# Substitutions in a minibinder against a phosphotyrosine protein phosphatase I domain-containing protein

Target, from unclassified Eubacteriales: MSILFVCTGNTCRSPMAEVFAKDIILKKDMDYIVYSRGLNVYNLGSATKEAQEVIEEYGLELINHRSMQITKEDITKADIILTMTVEHKNYILKIYKEESDKVYTLKEYAECEKNNLDILDPYGYEIPIYRKCAKEIKKYVEMVVEKLDSYRQ

Starting binder: SRLELERRYLQLFVKMSRRYLRRFVKRNPKVAQQNSQLAQEIDQQLEQVLQQFDQNVGLSDQQMRQFLRVALRATQGIARKLRALKRKARQ

Predicted structure:
């Protein structure tokens, strides 16, 4: 089964979500494939230095991440698509209306609620903002993985 | 509503499980052939759960909670069988 995380640039939020999800899934011996993409990616860039540094504080690595533009194949092959914001979700659904059953914001899927659904973009800010963002992403990724784990128990 | 989201999430998980089984069978043809009755049972049970979602519309909140409890139990049982089938590919 596969989980696709999506943000705009695929350099901050979605790479952090991917790494946190991979770590939890590995520790739980879950048979899931996790990857991330961006809605607006021009080249194969690295994660921001701030994202890399914050992820290293969790004992994980983001150094080998390369930003990738989302494709139609990515959307059709993914079993669940989790966006960082409502704007990201709506953008995908305008183009891929038939995929509505599997596209949610990260916070929406984690909490089953429709308020305060965005993870703010840390790009251009300092390490403390990235730490807050990473902590929030980790919390909701844990909740998502626990939900999926409960369905197979 | 919260109940409607919970319904959508469980239904999606059942659809994902069925797609996974079909990919697993394609990628592991020898294991699928040696365990064809188990693979067929899993597929039939997943289809039955999806049919229950199609048949259970317009429910009250209490009816929805009861439906989702039953559907979850069935899904968990199928997931255990699917894990048993996957274990055969590792042997």
């Amino acid at each position: 089964m596969s989980i696709l995380f999506v943000c705009t640039g695929n350099t901050c939020r979605s790479p952090m979500a991917e790494v946190f999800a991979k770590d939890i899934i590995l520790k739980k011996d879950m048979d899931y494939i996790v990857y991330s993409r961006g809605l607006n990616v021009y080249n194969l860039g690295s994660a921001t230095k701030e994202a890399q540094e914050v992820i290293e504080e969790y004992g994980l690595e983001l150094i080998n991440h390369r930003s990738m533009q989302i494709t139609k194949e990515d959307i059709t092959k993914a079993d669940i698509i989790l966006t960082m914001t409502v704007e990201h979700k709506n953008y995908i659904l305008k183009i891929y209306k038939e995929e509505s059953d599997k596209v949610y914001t990260l916070k929406e899927y984690a909490e089953c609620e429709k308020n305060n659904l965005d993870i703010l973009d840390p790009y251009g800010y300092e390490i403390p903002i990235y730490r807050k963002c990473a902590k929030e992403i980790k919390k909701y990724v844990e909740m998502v993985v626990e939900k999926l784990d409960s369905y197979r128990q | 509503s919260r109940l409607e989201l919970e319904r959508r999430y469980l239904q999606l998980f059942v659809k994902m499980s069925r797609r996974y089984l079909r990919r697993f069978v394609k990628r592991n043809p020898k294991v699928a052939q040696q365990n064809s009755q188990l693979a067929q049972e899993i597929d039939q049970q997943l289809e039955q759960v999806l049919q229950q979602f199609d048949q259970n519309v317009g429910l009250s909140d209490q009816q929805m909670r009861q439906f989702l409890r039953v559907a979850l139990r069935a899904t968990q049982g199928i997931a255990r069988k699917l894990r048993a089938l996957k274990r055969k590919a590792r042997q």

All structures and binding outcomes here are computed predictions, not measurements.

## 1. K15Y/R23M

In binder helix 1, K15 and R23 form salt bridges with the target's D101 and D79, respectively. The K15Y/R23M variant is predicted to bind worse than the start, which remains the running best. Neither new side chain keeps a steady target contact, probably because uncharged residues cannot replace those pairings with aspartate.

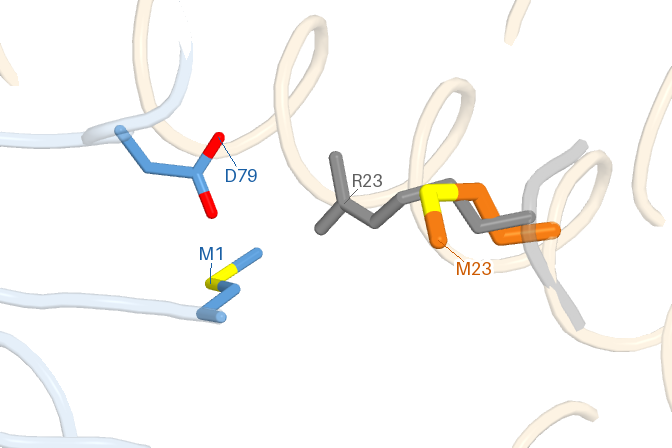
R23M beside target M1 and D79, with the old side chain gray, the new one orange and target residues blue. The close-ups each come from a single predicted structure, whose polar contacts are dashed; some don't hold up in repeat predictions, and the text doesn't count them.

## 2. L5R/Q76N

Binder L5 rests against target C112, while Q76, in helix 3, hydrogen-bonds to the target's S150 backbone and touches Q153. With L5R/Q76N introduced, the predicted verdict is weaker binding. R5 only grazes target E111 and E113, and the shorter N76 bonds to the Q153 backbone instead. Binder R19 also loses its salt bridge to target D79, so the cost has several possible sources.

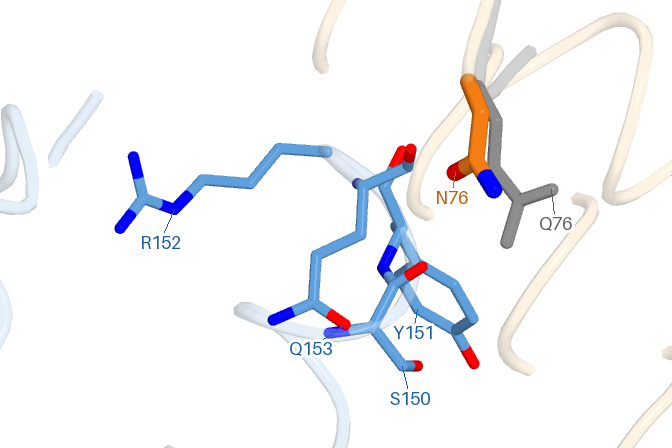
Q76N with target S150, Y151, R152 and Q153.

## 3. Y9N/Q11R

Binder Y9 lies against target Y104, Y109, C112 and K147 and hydrogen-bonds to the E108 backbone; Q11 has no steady partner. The Y9N/Q11R variant is expected to bind more avidly and becomes the running best. N9 still touches Y109 and K147 and bonds to the Y109 backbone, while R11 makes no lasting contact. Binder R8 gains a salt bridge with target E108. The new polar pairings may help, but neither substitution is tested alone.

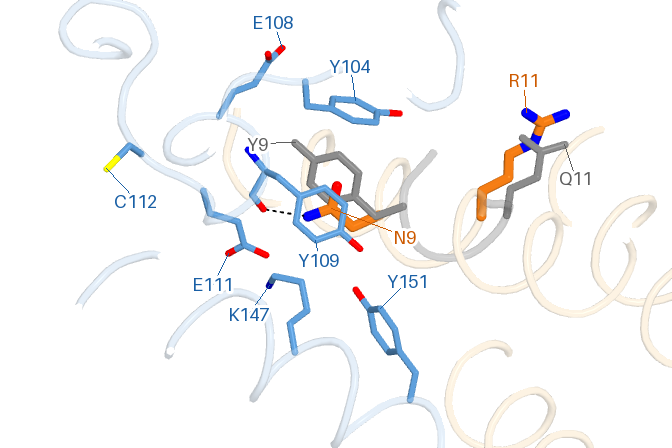
Y9N/Q11R with target Y104, E108, Y109, C112 and K147.

## 4. F13L/K86Y

Binder F13 nestles against target M1, L148 and Y151, and K86 forms a salt bridge with target D31. The F13L/K86Y variant binds far worse, according to the prediction. No reliable bound arrangement emerges, so there are no new contacts to read. Losing the ring, the charge or both could be responsible.

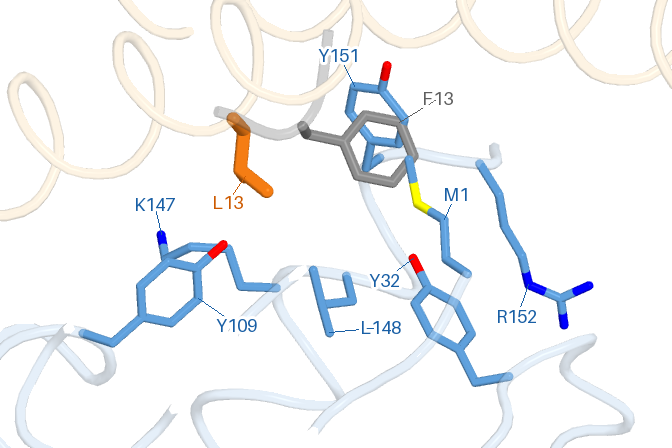
F13L with target residues including M1, L148 and Y151.

## 5. R19H/Q76R

Binder R19 holds target D79 through a salt bridge and a backbone hydrogen bond. Q76 bonds to the target's S150 backbone and touches Y151 and Q153. Introducing R19H/Q76R is predicted to impair binding. R76 keeps the S150 bond, whereas H19 scarcely reaches D79. Histidine is shorter than arginine and mostly neutral, making it the likelier culprit.

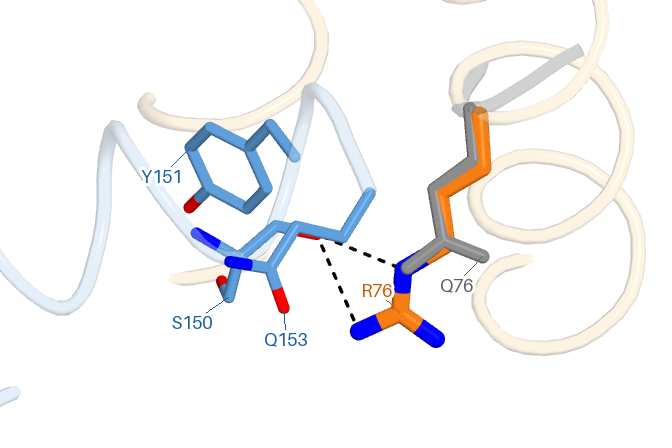
Q76R with target S150, Y151 and Q153.

## 6. S17W/L72V

Binder S17 just brushes target M1, and L72, in helix 3, leans on target Y151. The S17W/L72V variant is expected to bind far less avidly than the running best. W17 reaches target M1 and R152, but V72 makes only glancing contact with S150 and Y151, and binder N9 loses target K147. Tryptophan may crowd the interface, or valine may be too short to cover Y151.

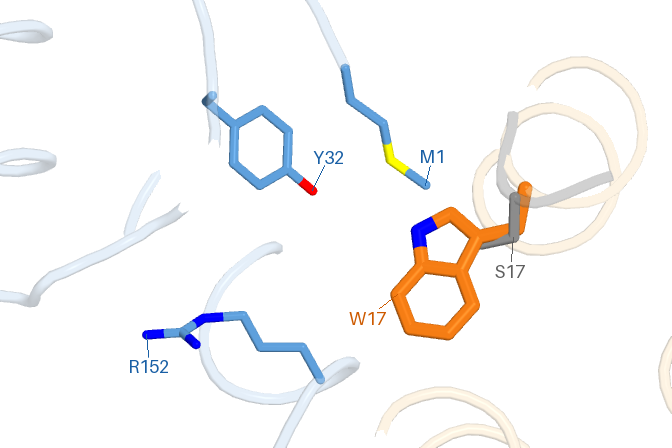
S17W with target M1, Y32 and R152.

## 7. F13L

Here the only substitution is at binder F13, the ring against target M1, L148 and Y151. The F13L variant is predicted to bind far worse. Again the binder has no dependable placement, so this substitution alone is enough to account for variant 4. Leucine is hydrophobic too, which suggests that this patch needs the size or flat face of phenylalanine.

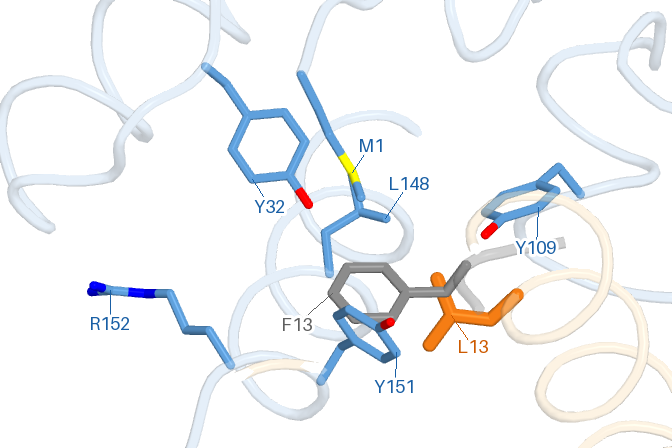
F13L with target M1, Y32, Y109, L148, Y151 and R152.

## 8. N9M

Binder N9 touches target Y109 and K147 and bonds to the Y109 backbone. With N9M, the computed verdict is improved binding, and the substitution carries forward. M9 gives up the hydrogen bond but reaches Y104 and C112 as well, while binder R2 and L5 settle against C112. A flexible, nonpolar chain seems to suit these aromatic and sulfur-containing neighbors, enough to outweigh the loss of binder R8's salt bridge to target E108.

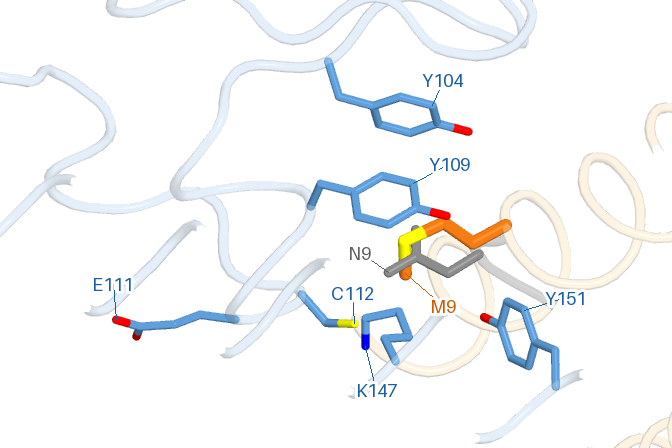
N9M with target Y104, Y109, C112 and K147.

## 9. R2K/Q76R

Binder R2 touches target C112, and Q76 contacts target S150, Y151 and Q153. The R2K/Q76R variant is expected to bind about as well as the running best, which stays unchanged. K2 keeps C112, and R76 keeps Q153 and the S150 backbone bond. Both swaps appear tolerated, which points further toward R19H as the problem in variant 5.

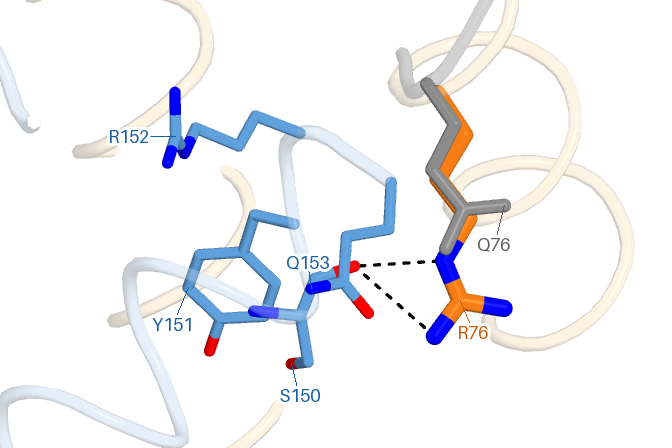
Q76R with target S150, Y151, R152 and Q153.

## 10. L10F/R83E

Binder L10 sits against target Y151. R83 hydrogen-bonds to the target's R152 backbone, despite their like charges. The L10F/R83E variant binds worse in the model. F10 still meets Y151, but E83 hardly touches R152, and binder R80 loses its bond to the target's Q153 backbone. Glutamate cannot donate a hydrogen bond as arginine does, which may explain the result, though the bulkier F10 could contribute.

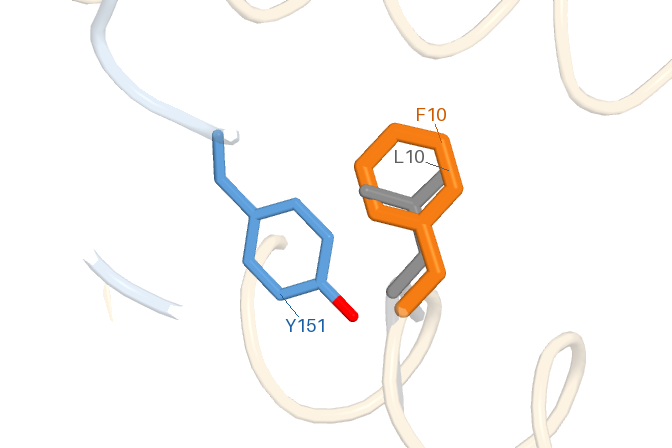
L10F beside target Y151.

## 11. M9P

Binder M9 spans target Y104, Y109, C112 and K147. If M9P is introduced, the predicted effect is impaired binding. P9 retains only Y109. Proline likely lacks the reach to fill this site, and having no backbone NH, it may also distort helix 1.

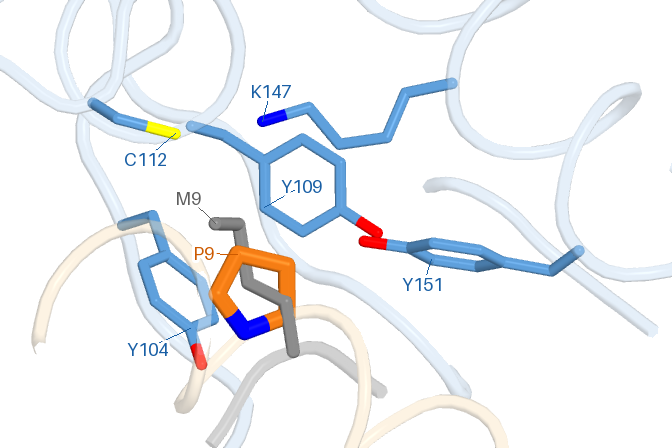
M9P with target Y104, Y109, C112 and K147.

## 12. R2W/Y20F

Binder R2 lies on target C112, while Y20 touches target M1 and D31 and hydrogen-bonds to the latter. The R2W/Y20F variant is expected to bind less avidly than the running best. W2 shifts to target E113, and F20 keeps M1 but loses D31. The missing hydroxyl is a plausible cause, although its effect cannot be separated from that of R2W.

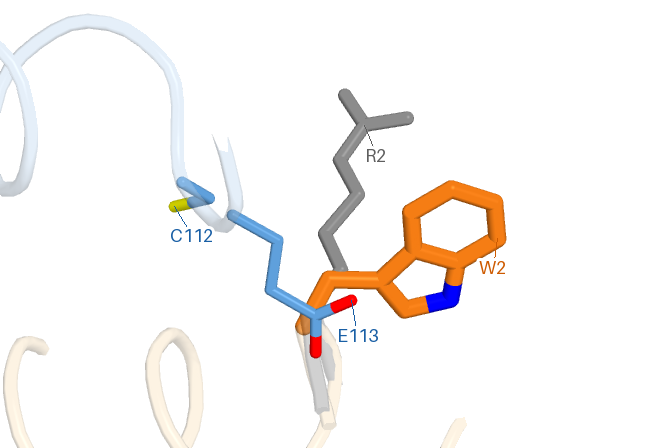
R2W with target C112 and E113.

## 13. L46F/A79M

Binder L46, in helix 2, has no steady target contact, and A79, in helix 3, touches target R152. The L46F/A79M variant is predicted to bind better, and both substitutions join the running best. F46 stays off the target, while M79 lies against R152. Binder F13 picks up target L148, and M16 picks up target Y32. Methionine may cover the aliphatic stretch of R152 better than alanine, but F46 could also help through the binder's own packing.

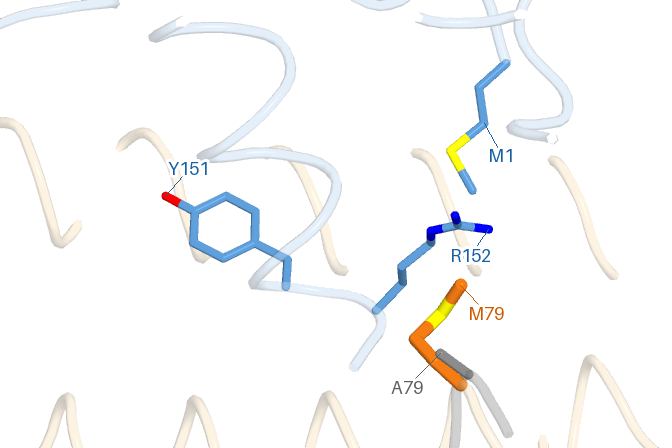
A79M with target M1, Y151 and R152.

## 14. E6L/Y20G

Binder E6 touches target C112, and Y20 bridges target M1 and D31. With E6L/Y20G, the predicted verdict is severely impaired binding. L6 keeps C112, but G20 has no steady contact, and binder M16 loses target M1, Y32 and I80. Glycine removes the ring and tends to loosen helices, so it is the likelier cause of this wider disruption.

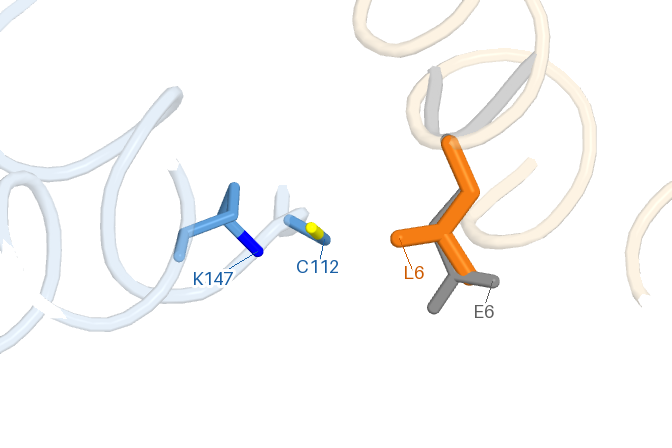
E6L with target C112 and K147.

## 15. L12N/F13P

Binder L12 rests on target K102, and F13 on target L148 and Y151. The L12N/F13P variant is expected to bind much less avidly than the running best. N12 keeps K102 and bonds to the target's D101 backbone, while P13 touches only Y151. Binder M16 loses target Y32 and I80, and R19 loses its D79 salt bridge. As with F13L, removing the ring probably matters, and proline may kink the helix besides.

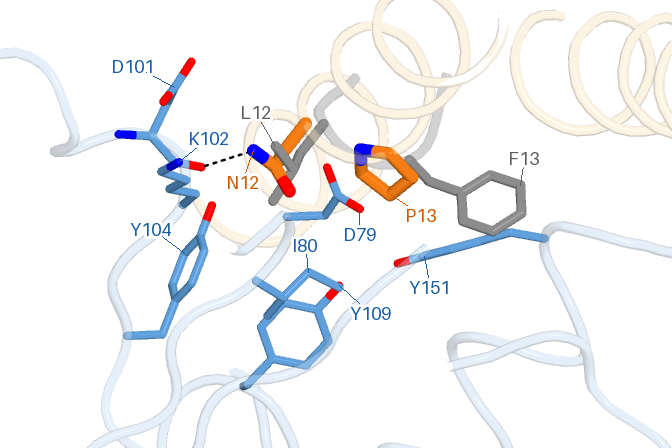
L12N/F13P with target D79, I80, D101, K102 and Y151.

## 16. L72F

Binder L72 contacts target Y151. The L72F variant binds about equally in the prediction, so leucine stays. F72 keeps Y151 and adds target S150. There seems to be room for a larger hydrophobic residue here, with no clear benefit.

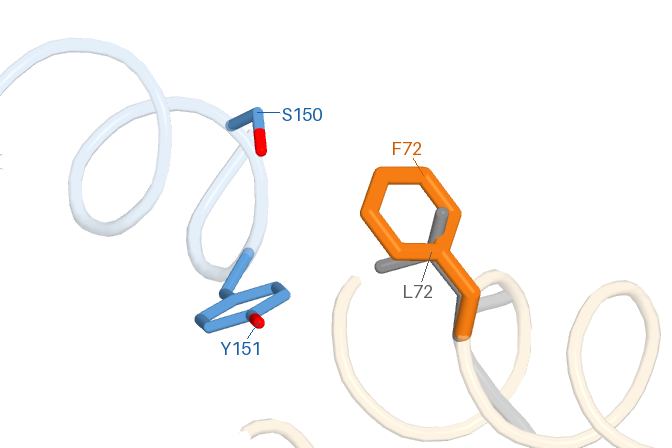
L72F with target S150 and Y151.

## What the predictions favor

The best design overall is variant 13, which carries Y9M/Q11R/L46F/A79M and is predicted to bind far better than the start.

Final binder: SRLELERRMLRLFVKMSRRYLRRFVKRNPKVAQQNSQLAQEIDQQFEQVLQQFDQNVGLSDQQMRQFLRVALRATQGIMRKLRALKRKARQ

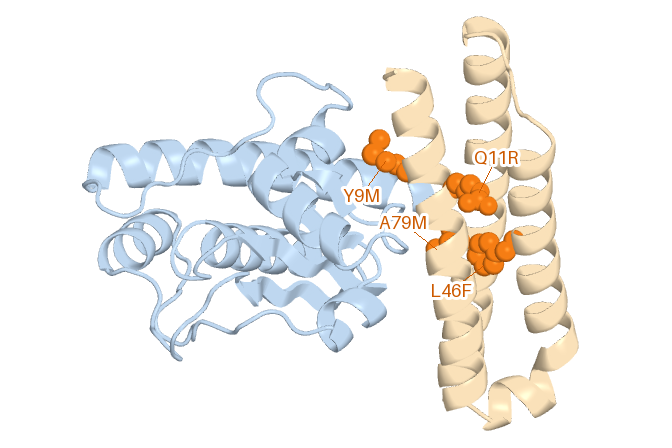
The final complex, with the target pale blue, the binder pale orange and side chains that differ from the start as orange spheres.

The predictions favor a hydrophobic stripe along binder helix 1. The clearest single-substitution evidence supports F13 against target L148 and Y151, and M9 among target Y104, Y109, C112 and K147. Binder M16 extends the stripe to target M1, Y32 and I80, though it is never varied.

Paired substitutions suggest keeping the polar contacts alongside it: positive side chains at binder 15, 19 and 23 for target D101 and D79, and tyrosine at 20 for target M1 and D31.

On helix 3, the models favor leucine or phenylalanine at 72 against target Y151, and long hydrogen-bond donors at 76, 80 and 83 facing the target's C-terminal backbone. M79 against target R152 is favored in combination with F46.

They disfavor shrinking binder F13, putting proline or glycine in the binding stretch of helix 1, and removing the charges that face the target's aspartates.